The site on this target, an SRPBCC family protein from Planctomycetota, poses a mixed chemical problem. Its strands and neighbouring loops interleave nonpolar side chains with charged and polar groups, so a binder has to cover the former without leaving the latter buried and unpaired.

Target sequence: MSIPTQVRPSGFNDHVFDYSCTIDRPWKTVWSWLLEPDTFVKGQFWPFRVEFLDTPTEDGPVARGFDVGTLNAHHGPFMNFCGVITRVEVGESEAVRDLEYAYGAYAVAFRLIRPSLLRIRVVGEDEHRCRVDVRVESYVRSWFGGIWTLAQRCFWPSFGRMIRRALRVRPGAD

Starting minibinder, 80 residues: MKTIDEIIEEYEKTGDPKKLLKDLKKALKAFAKEQDVNSKELRFLSKFKDIFISGFNNSPDEEEGVEGLIFLAKLLKALQ

The predicted pose of the binder on its target:
Amino acid sequence: MSIPTQVRPSGFNDHVFDYSCTIDRPWKTVWSWLLEPDTFVKGQFWPFRVEFLDTPTEDGPVARGFDVGTLNAHHGPFMNFCGVITRVEVGESEAVRDLEYAYGAYAVAFRLIRPSLLRIRVVGEDEHRCRVDVRVESYVRSWFGGIWTLAQRCFWPSFGRMIRRALRVRPGAD
Amino acid sequence: MKTIDEIIEEYEKTGDPKKLLKDLKKALKAFAKEQDVNSKELRFLSKFKDIFISGFNNSPDEEEGVEGLIFLAKLLKALQ
Repeated sequence: MSIPTQVRPSGFNDHVFDYSCTIDRPWKTVWSWLLEPDTFVKGQFWPFRVEFLDTPTEDGPVARGFDVGTLNAHHGPFMNFCGVITRVEVGESEAVRDLEYAYGAYAVAFRLIRPSLLRIRVVGEDEHRCRVDVRVESYVRSWFGGIWTLAQRCFWPSFGRMIRRALRVRPGAD
Repeated sequence: MKTIDEIIEEYEKTGDPKKLLKDLKKALKAFAKEQDVNSKELRFLSKFKDIFISGFNNSPDEEEGVEGLIFLAKLLKALQ
């Protein structure tokens, strides 16, 4: 069972937003935290919350968190983002997860912003430090791209602060 | 009354996407009556319903819009 993902409509441009922050913790610590149950439920900034639904099949295997095929829903004002995890890759010093959003998903209005991809990558820089990269791809009405960029520029620094706050109290490697 | 399999089979025979949507709305309403107001499954179905109905109503390609409705049907079946 495949989910129909976003299609770029006429009059829309591809839009990419990138955010990065450095976390003074090992990459595996940050990645492990991202995989924990309820990280995006308990650690979200009000009013935003992301939930994941383990997707049953006819044979019934139930996977948690970042397994490929897990459905997601983003909650917040003036948005309806739902989608599926399409890629999870874990290497020796980095990991990446892609969420692809369902056809019909929107921010503000379906005729203005249609999010298509959210990528989170965690890259080890040394034994005690990593970089978290976020990439947001969207289809955006051509005259509205600057506004969408500004909105994301104001939002995403709060994600870096959330990570640092959550990991401050976590035992283990600094 | 209709099962999800019957709804899909009827669409496959008739090719009537508006009937498919109507039957799915009835099935979702029936499912919602049996759920706790805080059901995670109902929250997800409601969000996917809203997205795929929006996509269907605004799609220039009817087959693409119907794919969303069929996914919603299969998701509902899986959660029953």

All structures and mutation effects here are computed, not measured. The binder meets the target mainly through helices 3 and 4. Each variant adds one mutation to the reference, meaning the best design so far, and is compared with it.

The predicted outcome of G68F for engagement of the target is a large loss. Gly68, in helix 4, only grazes the target's Pro4, and the variant cannot be placed reliably. There may be no room for a ring where glycine has just a hydrogen.

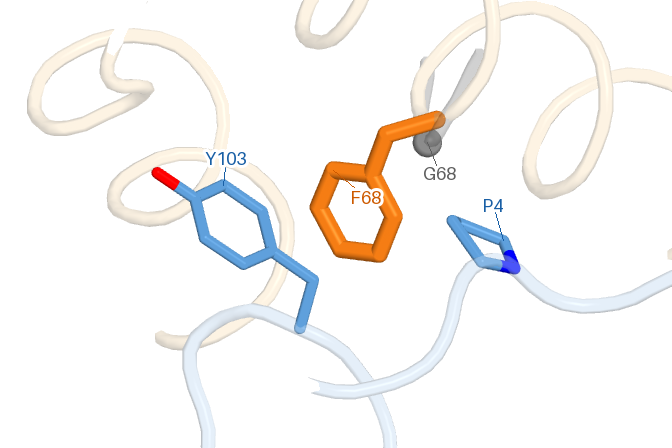
G68F laid onto the earlier pose, with the old residue gray, the new one orange, and target Pro4 and Tyr103 blue. In every panel, a dashed line is a polar contact in that particular model; the text follows the consensus of the predictions, so the two can differ.

Relative to the reference, F48G makes the modelled interaction weaker. Phe48, in helix 3, rests against the target's Leu71 and Cys82. The variant's placement is uncertain, but glycine removes the ring covering this nonpolar patch and may also destabilize the helix.

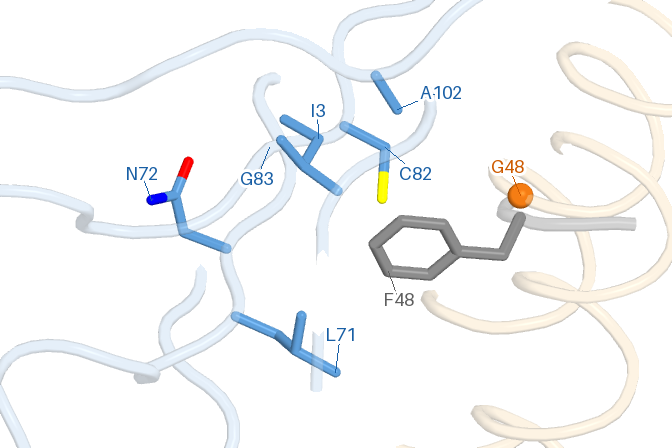
F48G among target residues including Ile3, Leu71 and Cys82.

The I51Y form is predicted to grip the target less tightly. Ile51, in helix 3, fits against the target's Asn80, Cys82, Gly104 and Ala105. Tyrosine may be too long for this spot, though there is no dependable model of the complex to confirm it.

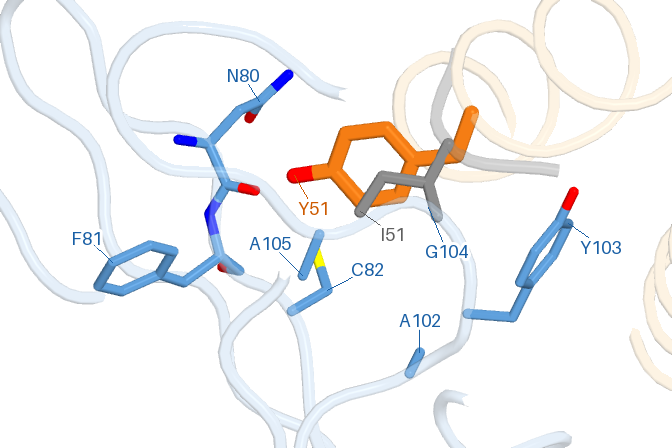
I51Y near target Asn80, Cys82, Gly104 and Ala105.

F71E is expected to make a far looser binder. From helix 4, Phe71 contacts the target's N-terminal stretch, Met1 through Pro4, as well as its Leu71. With glutamate, no convincing arrangement emerges, plausibly because a charge is costly to bury against this mostly nonpolar surface.

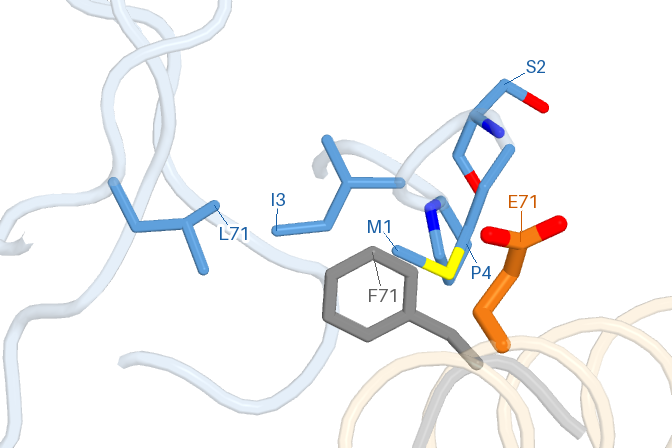
F71E laid onto the earlier pose, with target Met1 through Pro4 and Leu71.

In the K40G variant, the computed association is weaker than in the reference. Lys40, in helix 3, hydrogen-bonds to the backbone of the target's Phe52 and lies against its Leu53. Glycine has no side chain to offer, a likely cause, although the new geometry is unresolved.

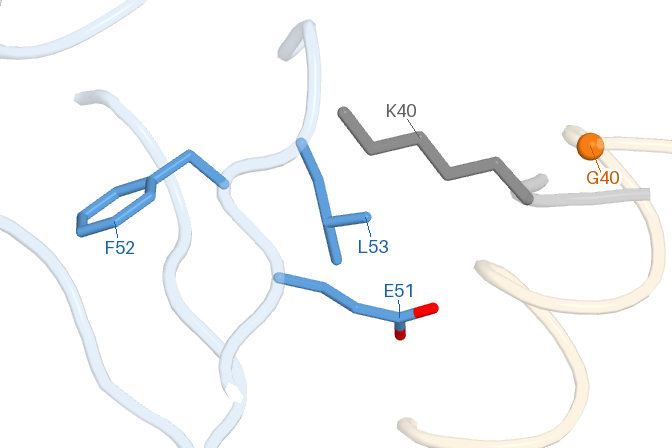
K40G beside target Glu51, Phe52 and Leu53.

For F52A, the predicted outcome is essentially no change. The binder's Phe52, in helix 3, contacts the target's Pro4 and Ala102, whereas alanine just brushes its Tyr103. The binder shifts: its Phe44 and Phe48 find new contacts, while Phe44 leaves target Leu71 and Arg43 loses a salt bridge to target Glu51. These changes may cancel out. The starting design remains the reference.

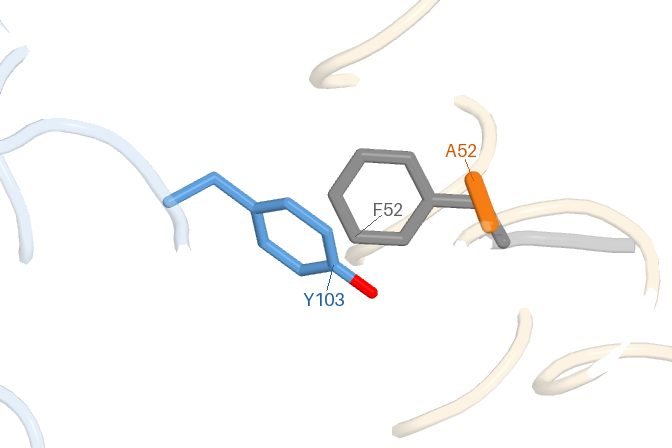
F52A beside target Tyr103, with the old binder laid onto the new pose.

Relative to the reference, E64K strengthens the predicted interaction. Glu64, in helix 4, hardly reaches the target's Thr5, Val7 and Tyr103. Lysine settles against target Pro4, Val7 and Tyr103 and hydrogen-bonds to the Thr5 backbone. Its hydrocarbon stem and donor tip appear to suit a loop offering both nonpolar surface and backbone carbonyls. Elsewhere, the binder gains hydrogen bonds to target Asn80 and Tyr103. E64K is carried forward.

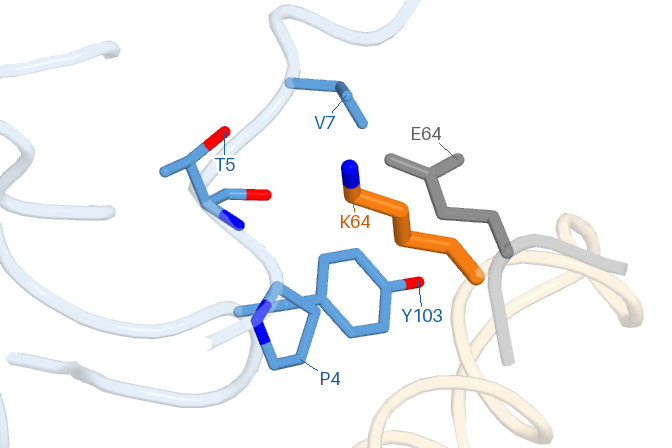
E64K with target Pro4, Thr5, Val7 and Tyr103.

The S59I form has a much weaker modelled grip. Ser59, in the loop between helices 3 and 4, touches and hydrogen-bonds to the target's Tyr103. The variant has no trustworthy placement; isoleucine lacks the hydroxyl, and its branched bulk may crowd the turn.

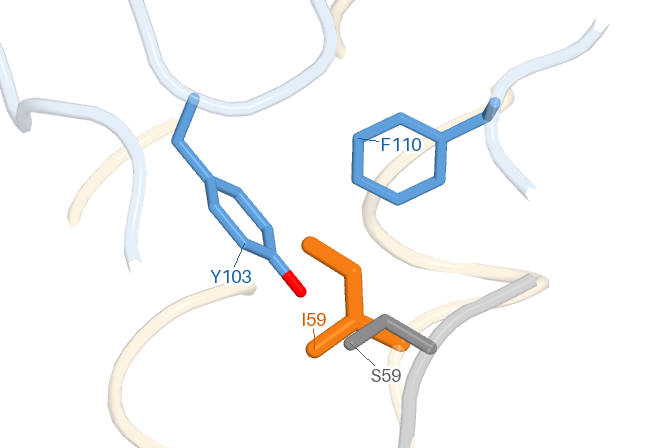
S59I laid onto the earlier pose, with target Tyr103 and Phe110.

N58Y is predicted to make a tighter binder. At this helix 3 position, asparagine and tyrosine both merely skim the target's Phe110. The binder's Phe48 picks up a contact with target Ile3, but the local contacts do not explain the gain. N58Y joins E64K in the reference.

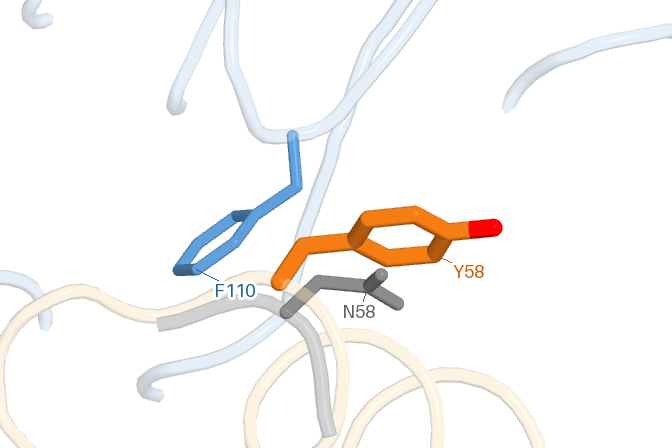
N58Y beside target Phe110.

In the F44Y variant, predicted binding is weaker than in the reference. Phe44, in helix 3, spreads across the target's strands, touching Glu51 through Leu53 and Leu71 through Ala73. Tyrosine keeps only Leu53, and the binder's Leu75 loses target Leu71. The added hydroxyl probably prevents the ring from seating as before.

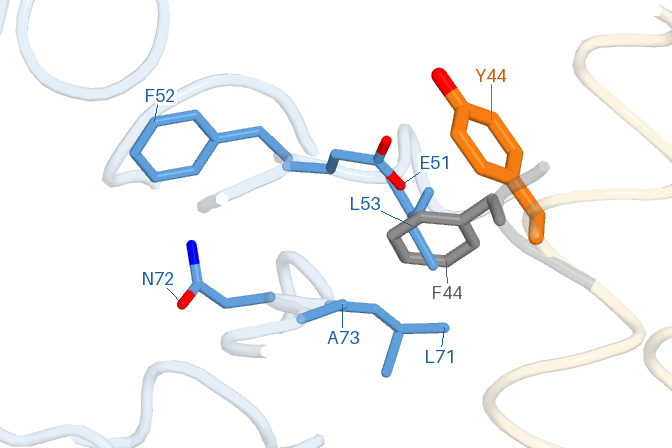
F44Y with target Glu51 through Leu53 and Leu71 through Ala73.

The computed outcome of I51P is a loss of engagement. Proline retains isoleucine's contacts with target Asn80, Cys82 and Gly104 but misses Ala105, and the binder's Lys47, Phe48 and Asp50 also lose contacts. Lacking a backbone NH, proline may distort helix 3. Together with I51Y, this suggests that the position needs a compact side chain compatible with a helix.

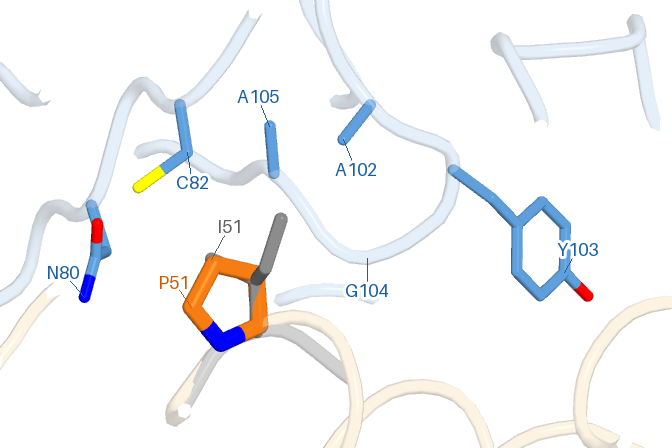
I51P near target Asn80, Cys82, Gly104 and Ala105.

D50S leaves the modelled interaction about as strong as in the reference. Asp50, in helix 3, hydrogen-bonds to the target's Asn80 and Tyr106, while serine scarcely reaches Asn80. Meanwhile, binder Glu62 replaces Ser59 in bonding to target Tyr103. The aspartate's bonds may be worth little because water competes for the same groups. Asp50 stays.

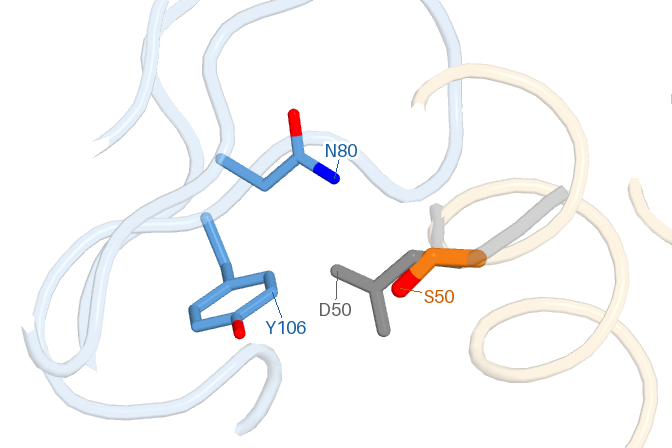
D50S with target Asn80 and Tyr106.

The K64Y form is predicted to hold the target far less tightly. Lys64 lies against target Val7 and Tyr103; tyrosine trades Val7 for Gln6 and hydrogen-bonds to the Ala102 backbone. Hydrogen bonds from binder Asp50 to target Tyr106 and from Ser59 to Tyr103 disappear. Accommodating the rigid ring may disturb the wider interface.

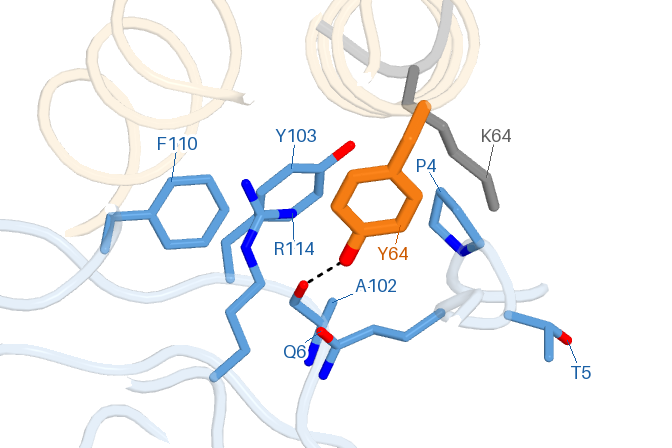
K64Y among target residues including Gln6, Ala102 and Tyr103.

R43E is expected to make the binder neither appreciably tighter nor looser. In helix 3, Arg43 forms a salt bridge with the target's Glu51, and the mutation puts like charges together instead. Tolerance of this reversal suggests that the pair contributes little, consistent with its loss in F52A. The reference keeps arginine.

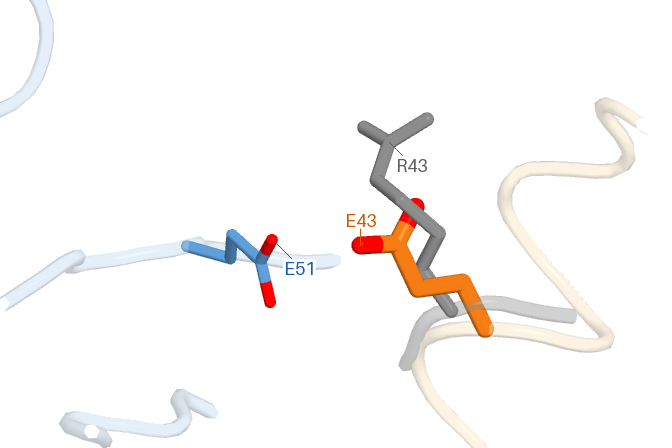
R43E beside target Glu51.

In the K64R variant, the computed association is weaker than in the reference. Arginine keeps target Tyr103 but exchanges Val7 for Pro4. Binder Asp50 loses its hydrogen bonds, and Lys47 leaves target Ala73. Positive charge alone seems insufficient at position 64: lysine's slender, flexible shape may be what sets it apart.

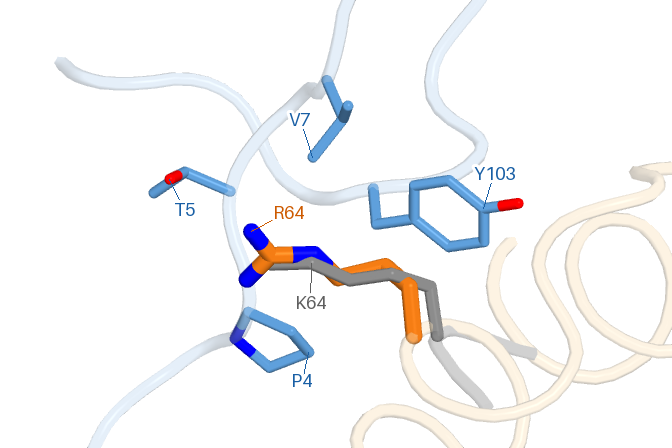
K64R with target Pro4, Thr5, Val7 and Tyr103.

The predicted outcome of G65Y is an improvement. Glycine and tyrosine at this helix 4 position both make only glancing contact with target Tyr103, so the cause is unclear. Farther away, binder Lys40 gains a hydrogen bond to the target's Phe52 backbone and Glu41 meets target Leu53, while binder Ile51 and Phe52 shed some contacts. G65Y enters the reference.

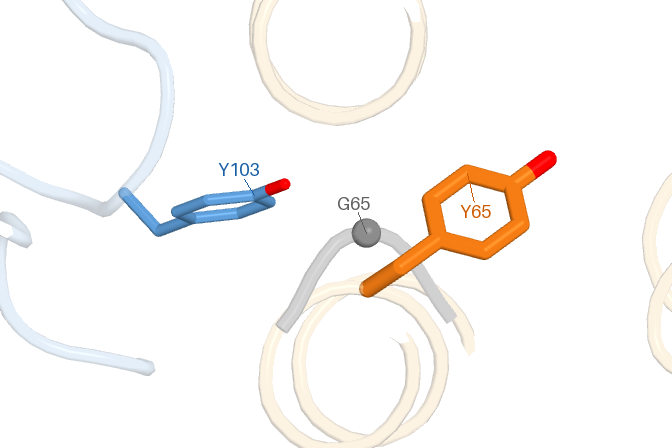
G65Y beside target Tyr103.

Relative to this reference, F48Y weakens the predicted interaction. The ring leaves the target's Leu71 and Cys82 for Ile3, and binder Phe44 loses target Glu51 and Phe52. Since glycine also fares worse here, the patch seems to favor a large side chain without a polar tip.

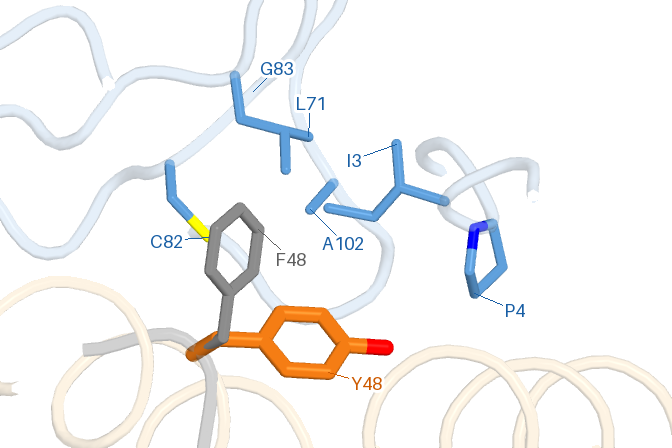
F48Y among target residues including Ile3, Leu71 and Cys82.

The F56I form is modelled to grip about as tightly as the reference. Either residue at this helix 3 position hydrogen-bonds to target Tyr103 through its own backbone, which may explain why the swap matters little. The mutation is not kept.

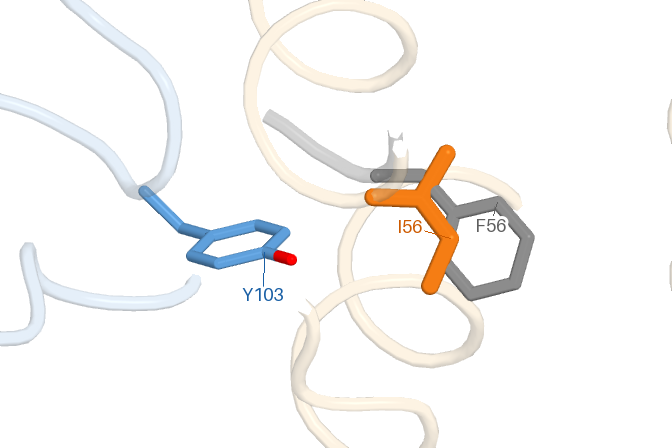
F56I beside target Tyr103.

The best design combines N58Y, E64K and G65Y. It is predicted to bind far better than the starting design, and its interface is modelled with confidence.

Final sequence: MKTIDEIIEEYEKTGDPKKLLKDLKKALKAFAKEQDVNSKELRFLSKFKDIFISGFNYSPDEEKYVEGLIFLAKLLKALQ

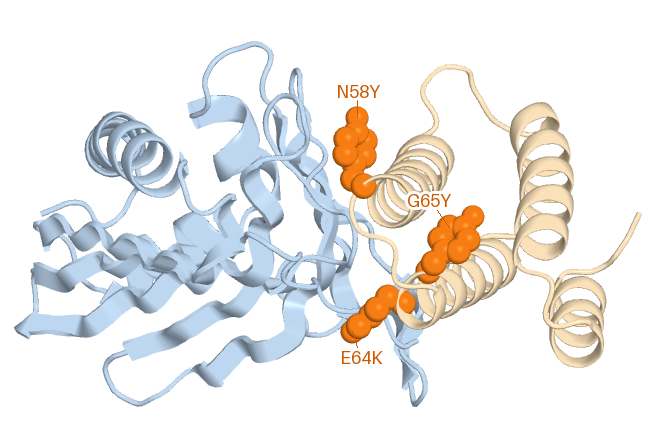
The final complex, with the target pale blue, the binder pale orange, and the side chains changed by N58Y, E64K and G65Y as orange spheres.

The predictions favor a binder with a nonpolar centre: Phe44 and Phe48 on the target's strands, Ile51 against its Gly104 and Ala105, and Phe71 along its N-terminus. Around that centre, they favor lysines at binder positions 40 and 64, which can hydrogen-bond to the target's backbone, and the small, polar Ser59 near target Tyr103. Tyrosines at binder positions 58 and 65 also help, for less certain reasons, although Tyr58 does lie against target Phe110 and Arg111 in the final model.

They disfavor adding hydroxyls to the binder's rings at 44 and 48, glycine at 40 or 48, tyrosine or proline at 51, bulk at 59 or 68, and negative charge at 71. At 64, even arginine falls short of lysine. Positions 43, 50, 52 and 56 tolerate the single substitutions tried, which suggests that a close fit at the centre matters more to this target than preserving every salt bridge or hydrogen bond.